# Side-chain replacements in a minibinder against dihydrofolate reductase

Target, dihydrofolate reductase from a Poribacteria bacterium: MISMICAVANNGIIGNKNQLPWPHLPSDMKWFSKQTKGNVVVMGRKTWDSLGLVKPLPNRVNVVVSRQAQITSANAVITDNVNQRILDLQQEYPTRDVFIIGGAQLYQSTMPITKRFYITRIYSDYPGDTYLDIEVLLEDTKMLRQKAIEASEKHPKHAFQIFQRVT

Starting binder, 71 residues: MTLEDLLEAGMTKDELSDLFFFYHMYNGKKELTEDNISEIYKDILKMFKEVKEFVQSPEFRDFDDFDDFDN

Modelled complex:
């Protein structure tokens, strides 16, 4: 199944200067690991570069969308036909899900083929320069599950939501 | 702070890699140097302890009981 996983603030921010603008969310770290392990992860070049020395993410097939030919761990040269390449990954890995893990342009360009949406809602406004119109992405979906984590001194209220595209 | 200190705290290499991903997501890309590696490992250990605290919480029990997220 082609899925995306993303955390988003109330005001639609997903990042600021290539960083997360909210405090540490241990629940979100665990959620990301739980959903993506054993699967294929698809990311943009900026996201790949941000991994530093810990690339590839272990126990996952790492795929990088890039116009450049030199990627060391993935089927890396993906050009104007990103969506078809991601569809082909399902045939290459028939027992695994495909998770789009960012950034914003990749979430938006792959939306037509994304079937399931793993959303962390962070119920606060944050400053940022990277925006995702999550309501547009979810227009033709239904919520399957939600689990809320209450606010504390260390983090805002947040929830994990799973949406499925209505066929 | 050394890699051995992280492993003695119970962190696996797989957990280290996941936490490094989030370290960079929160702090931006940083090149590892002899001058900064100890401080980066301290931050990673802090994140590890935060995750362990969550996993031991009542909220995690309900969270982990979503056995059929994909089914």
């Amino acid at each position: 199944m082609i899925s995306m996983i993303c955390a988003v603030a109330n005001n639609g921010i997903i990042g600021n200067k290539n960083q997360l603008p909210w405090p540490h969310l241990p629940s979100d770290m665990k959620w990301f690991s739980k959903q993506t392990k054993g699967n294929v992860v698809v990311m943009g070049r900026k996201t790949w570069d941000s991994l530093g020395l810990v690339k590839p993410l272990p126990n996952r097939v790492n795929v990088v969308v890039s116009r450049q030919a030199q990627i060391t761990s993935a089927n890396a040269v993906i050009t104007d036909n990103v969506n078809q390449r991601i569809l082909d990954l399902q045939q290459e890995y028939p027992t695994r899900d495909v998770f789009i893990i960012g950034g914003a342009q990749l979430y938006q360009s792959t939306m037509p083929i994304t079937k399931r949406f793993y959303i962390t809602r962070i119920y606060s406004d944050y400053p940022g320069d990277t925006y995702l119109d999550i309501e547009v992405l979810l227009e033709d979906t239904k919520m399957l599950r939600q689990k809320a984590i209450e606010a504390s001194e260390k983090h805002p209220k947040h929830a994990f939501q799973i949406f499925q595209r209505v066929t | 702070m050394t890699l051995e200190d992280l492993l003695e705290a119970g962190m696996t290499k797989d957990e280290l890699s996941d936490l490094f991903f989030f370290y960079h997501m929160y702090n931006g890309k940083k090149e590892l140097t002899e001058d900064n590696i100890s401080e980066i490992y301290k931050d990673i250990l802090k994140m590890f302890k935060e995750v362990k605290e969550f996993v031991q919480s009542p909220e995690f029990r309900d969270f982990d009981d979503f056995d059929d997220f994909d089914n």

Binder helix 2 lay across a largely hydrophobic surface formed by target L20, M29, F32, L51 and L57, with target K37 and R60 at its edge. Helix 3 covered target H24, P26, M29 and K30. Helix 4 and the tail reached target W31, K34 and the strands bearing R145, K147, F160 and I162.

All structures and outcomes here were computed, and none was measured in an assay.

## S17A and D67A

Binder S17 rested on target P58, while D67 had no lasting partner. Adding S17A and D67A was predicted to tighten binding.

Binder A17 stayed on target P58, and binder A67 settled against target W31 and K34, with a backbone hydrogen bond to Q35. A methyl group probably suited the tryptophan surface better than a carboxylate, although neither replacement was tested alone. Both were carried forward in the running best.

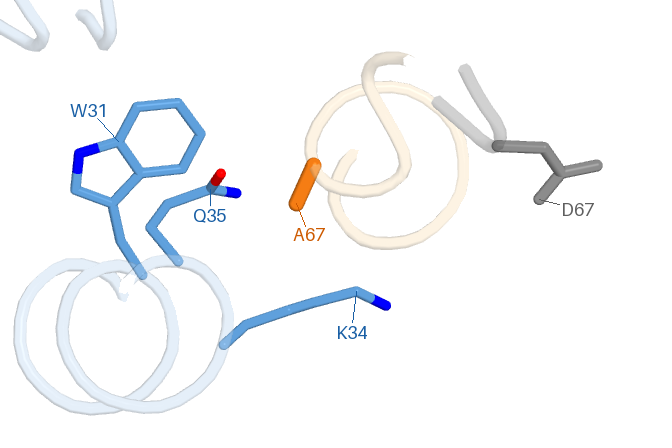
D67A beside target W31, K34 and Q35, with the old binder laid onto the new pose, the old side chain gray, the new one orange and target residues blue. Each close-up shows one of several predicted models, with close polar atoms joined by dashes; a bond that most other predictions lack is treated as absent in the text.

## D18Y and Y26L

Binder D18 hydrogen-bonded to target S33 and formed salt bridges with K37 and R60. Binder Y26 nestled among target L20, W22, P23, H24 and M29, hydrogen-bonding to the backbone of P23 and L25. With D18Y and Y26L, predicted affinity fell sharply.

Binder Y18 exchanged the salt bridges for contacts with target M29, F32 and S33, while binder L26 retained only target L20 and H24. Leucine lacks tyrosine's reach and hydroxyl, a likely source of the loss.

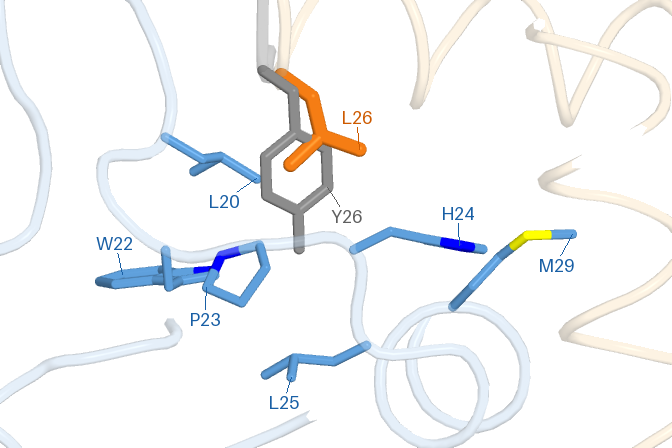
Y26L beside target L20, W22, P23, H24, L25 and M29.

## Y26I and N71S

Binder Y26 engaged the target's L20–L25 loop, and binder N71 grazed target R116. Set against the running best, this mutant's modelled binding was far inferior.

Binder I26 touched target L20 and H24 and made a backbone hydrogen bond to Q19, while binder S71 bonded to target R116. These gains apparently could not replace the tyrosine's hold on the loop.

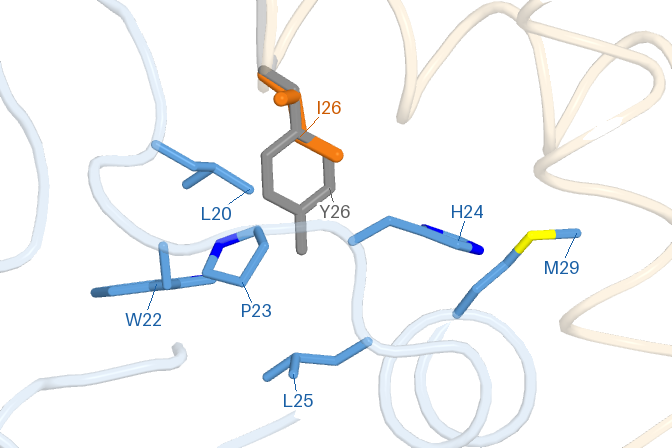
Y26I with the target's L20–L25 loop and M29.

## F21Y and F22P

Binder F21 lay against target F32, L51 and L57, and binder F22 against target M29 and F32. The mutant's predicted interface was much worse than that of the running best.

Binder Y21 kept the same neighbours, but P22 lost target F32. Proline removes both the aromatic surface and a backbone hydrogen-bond donor, so it may also have strained helix 2.

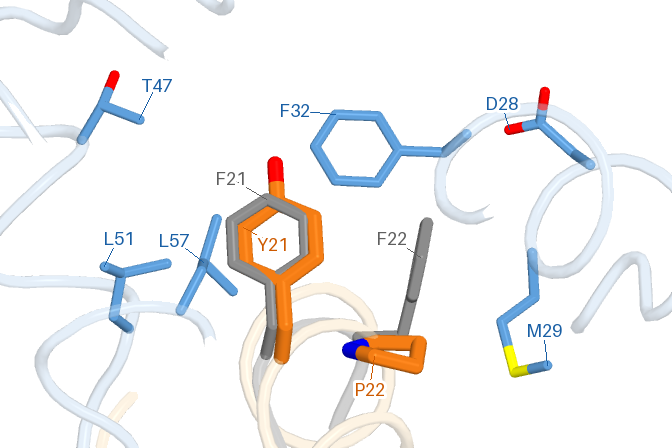
F21Y and F22P among target M29, F32, L51 and L57.

## M47R and F66L

Binder M47 touched target H24 and M29. Binder F66 sat among target W31, R145, Q146, K147 and F160. Adding M47R and F66L was expected to weaken binding.

Binder R47 hydrogen-bonded to target H24 but left M29, and binder E50 lost its hold on that histidine. Binder L66 gave up target Q146 and a backbone bond to R145. Competition for the histidine or thinner packing on the strand could have been responsible.

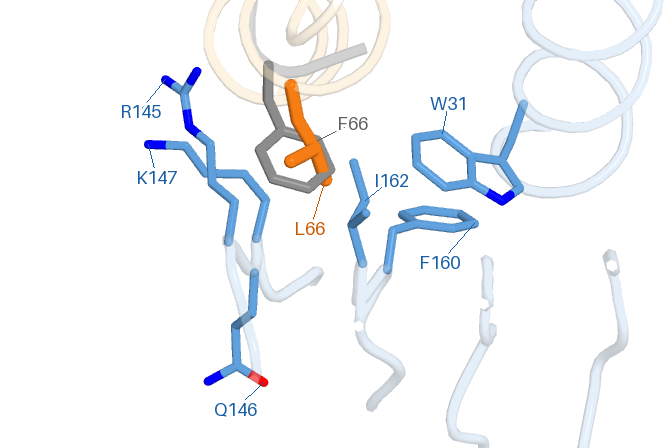
F66L among target W31, R145, Q146, K147 and F160.

## F22W and A67S

Binder F22 contacted target M29 and F32, and binder A67 met target W31, K34 and Q35. When F22W and A67S went in, computed affinity held about level, and neither was kept.

Binder W22 additionally reached target L20, while binder S67 lost target K34. There seemed to be room for a larger ring, though a gain and a loss might have cancelled.

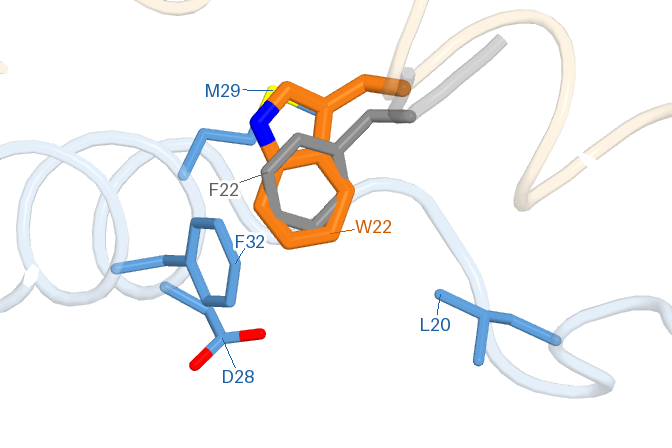
F22W beside target L20, D28, M29 and F32.

## V51E and E53R

Binder V51 rested on target P26, M29 and K30, and binder E53 paired with target K154. Compared with the running best, the mutant was predicted to bind far less well.

Binder E51 hydrogen-bonded to target H24 but placed a charge against nonpolar P26 and M29. Binder R53 faced the like charge of target K154, and binder Y26 lost its bond to target P23. Charge burial and repulsion plausibly both contributed.

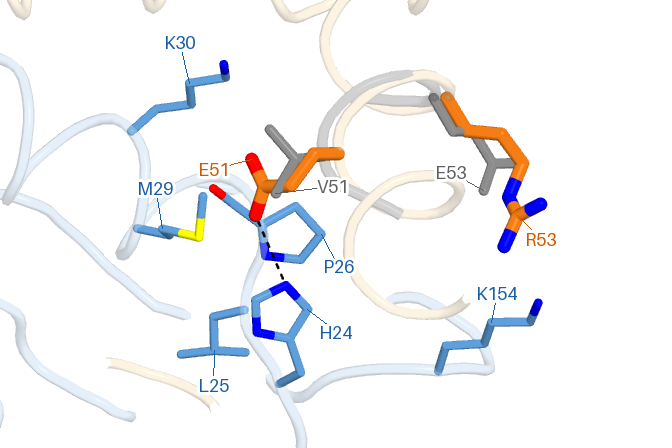
V51E and E53R near target H24, P26, M29, K30 and K154.

## F20Y and N71Q

Binder F20 leaned on target V54, and binder N71 brushed target R116. The modelled interface was about as good as that of the running best, which stayed unchanged.

Binder Y20 still met target V54, probably because the ring was preserved. Binder Q71 found no stable partner, and a salt bridge from binder D70 to target R116 brought no evident net benefit.

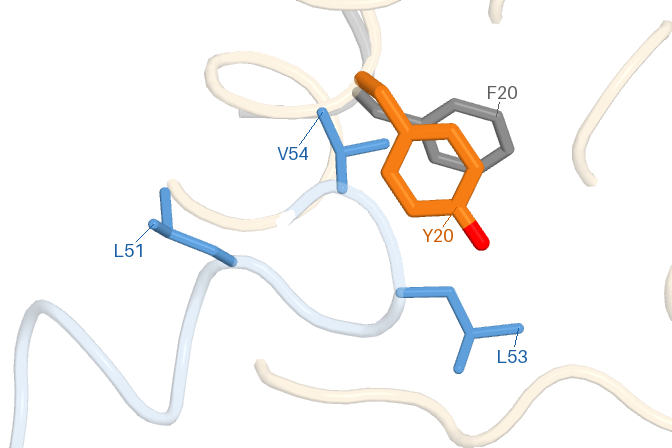
F20Y beside target L51, L53 and V54.

## V55D and F66W

Binder V55 touched target K30, and binder F66 lay between target W31 and the strands. Adding V55D and F66W was predicted to loosen binding.

Binder D55 gained a salt bridge to target K30, and binder W66 kept the old ring's partners. Target K30 exchanged binder F63 for F60. These contacts did not explain the decline.

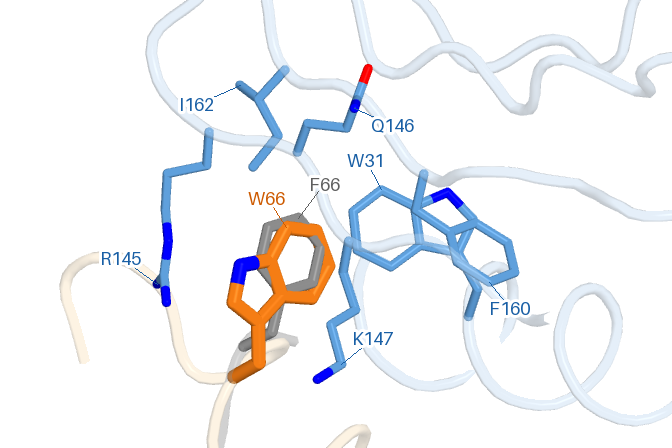
F66W among target W31, R145, Q146, K147 and F160.

## D18Q and V51K

Binder D18 engaged target S33, K37 and R60, while binder V51 covered target P26, M29 and K30. With D18Q and V51K, predicted affinity dropped steeply.

Binder Q18 kept only the bond to target S33, and binder K51 scarcely reached target P26. Together with the V51E mutant, this suggested that position 51 disfavored either charge, though both mutants carried a second replacement.

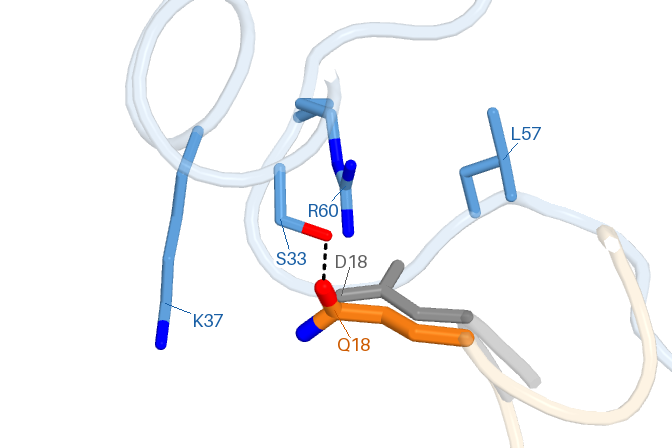
D18Q near target S33, K37, L57 and R60.

## F54L and D62E

Binder F54 spanned target P26, S27 and K30, and binder D62 only skimmed target K147. Against the running best, this mutant's computed binding was inferior.

Binder E62 formed a salt bridge with target K147, but binder L54 and V55 both lost target K30. The new ion pair probably did not repay the reduced packing.

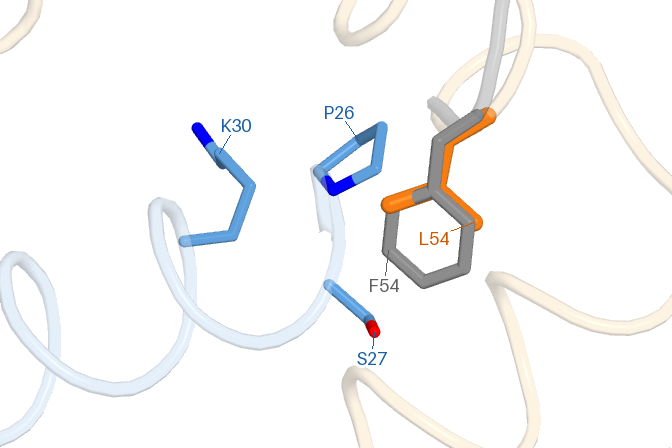
F54L beside target P26, S27 and K30.

## Y26D and D62E

Binder Y26 gripped the target's L20–L25 loop, while binder D62 hardly met target K147. The predicted interface was worse than that of the running best.

Binder E62 again paired with target K147, but binder D26 made only glancing contact with target Q19 and H24. Losing the ring and its hydroxyl was the likely cost.

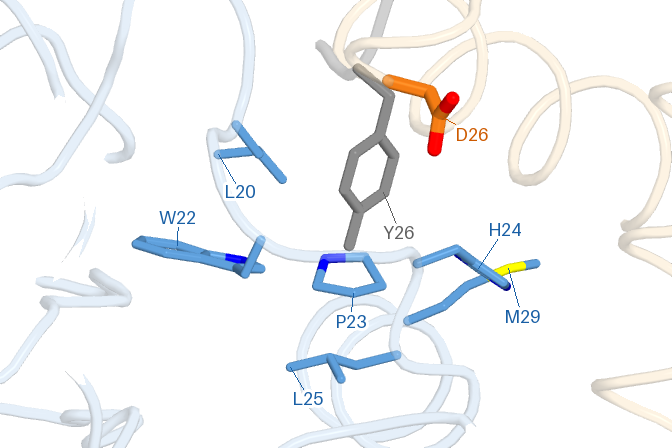
Y26D with the target's L20–L25 loop and M29.

## M47V and E50T

Binder M47 lay against target H24 and M29, and binder E50 hydrogen-bonded to that same histidine. Adding M47V and E50T was expected to make binding much weaker.

Binder V47 kept both neighbours, but T50 lost target H24 and merely brushed P26. Threonine was probably too short to reach the histidine, although the two β-branched residues might also have unsettled helix 3.

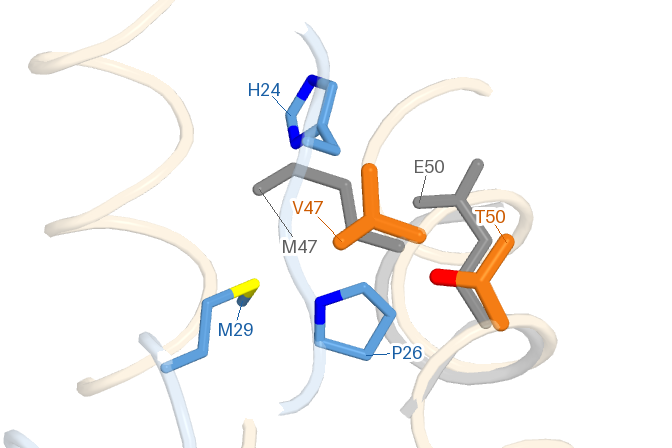
M47V and E50T near target H24, P26 and M29.

## F21Y and E50D

Binder F21 contacted target F32, L51 and L57, and binder E50 held target H24. When F21Y and E50D went in, modelled affinity fell.

Binder Y21 retained its packing, while D50 left the histidine for target K154. Binder Y26, M47 and V51 all lost target M29. The shorter acid may have loosened this region, or the added hydroxyl may have suited its nonpolar surroundings poorly.

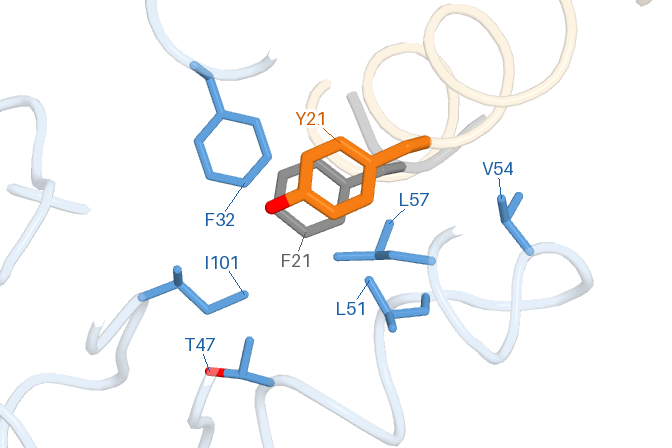
F21Y among target F32, T47, L51, V54, L57 and I101.

## Y26I and F60L

Binder Y26 was tucked against the target's L20–L25 loop, and binder F60 lightly touched target K30. Beside the running best, the mutant's predicted binding was far poorer.

Binder I26 was left with target H24 and a backbone bond to Q19, and binder L60 had no persistent contact. A large loss with Y26I in another pairing pointed again to the missing tyrosine.

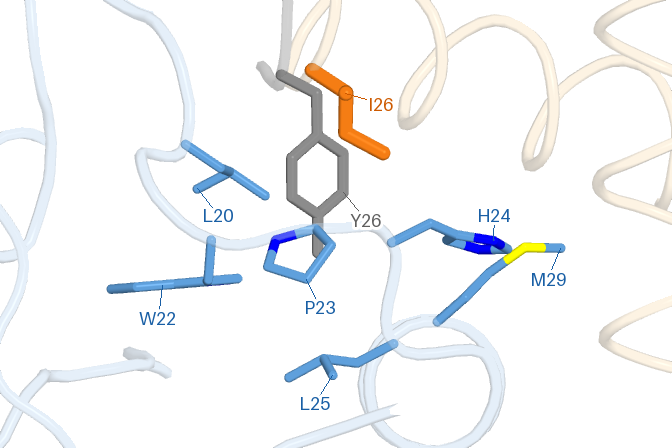
Y26I beside target L20, W22, P23, H24, L25 and M29.

## D18I and H24N

Binder D18 made polar contacts with target S33, K37 and R60, and the binder's own H24 rested on target L51 and G52. The predicted interface was better than that of the running best, and both replacements were kept.

Binder I18 lay against target F32 and S33, while binder D14 took over the salt bridge to target R60. Binder N24 hydrogen-bonded to the backbone of target S50. Either the added packing or this bond could have helped. The aspartate was evidently dispensable here, which cast more suspicion on Y26L and V51K in the earlier mutants.

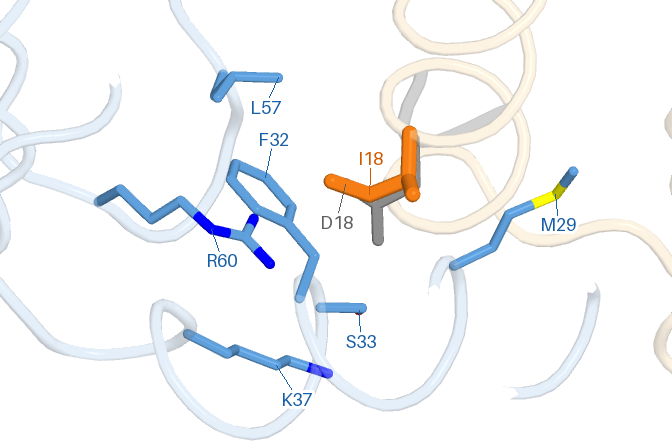
D18I near target F32, S33, K37 and R60.

## The final design

The overall best carried S17A, D18I, H24N and D67A. It was predicted to bind far better than the starting binder, with a confidently modelled interface.

Final sequence: MTLEDLLEAGMTKDELAILFFFYNMYNGKKELTEDNISEIYKDILKMFKEVKEFVQSPEFRDFDDFADFDN

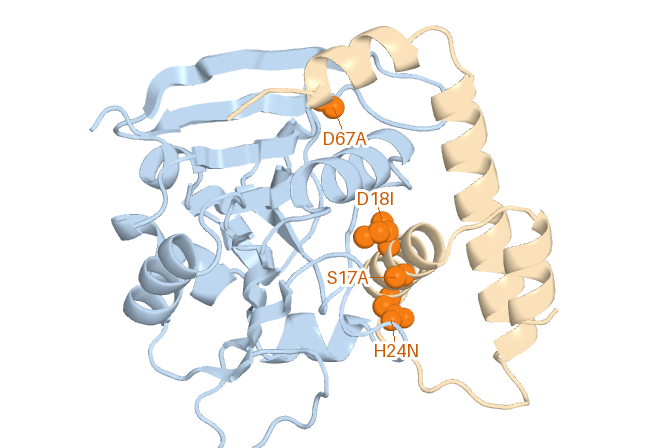
The final complex, with the target pale blue, the binder pale orange and side chains that differ from the start as orange spheres.

## What the target wanted from a binder

Replacements came in pairs, so preferences at single positions remained inferences. The predictions most consistently favored tyrosine at binder position 26, with its ring against the target's L20–L25 loop and hydrogen bonds to that loop's backbone. Nearby, they favored binder M47 and E50 around target H24, and nonpolar binder V51, F54 and V55 over target P26 to K30.

On helix 2, they favored phenylalanine at 21 and phenylalanine or tryptophan at 22 against target F32, with phenylalanine or tyrosine at 20. Hydrophobic I18 together with hydrogen-bonding N24 improved the binder, as did alanines at 17 and 67 together. Binder F66 remained the preferred fit between target W31 and the strands.

The predictions argued against smaller residues at binder positions 26, 50 and 54, proline within helix 2, charge at 47, 51 or 55, and a positive residue facing target K154. Extra salt bridges did not make up for lost packing.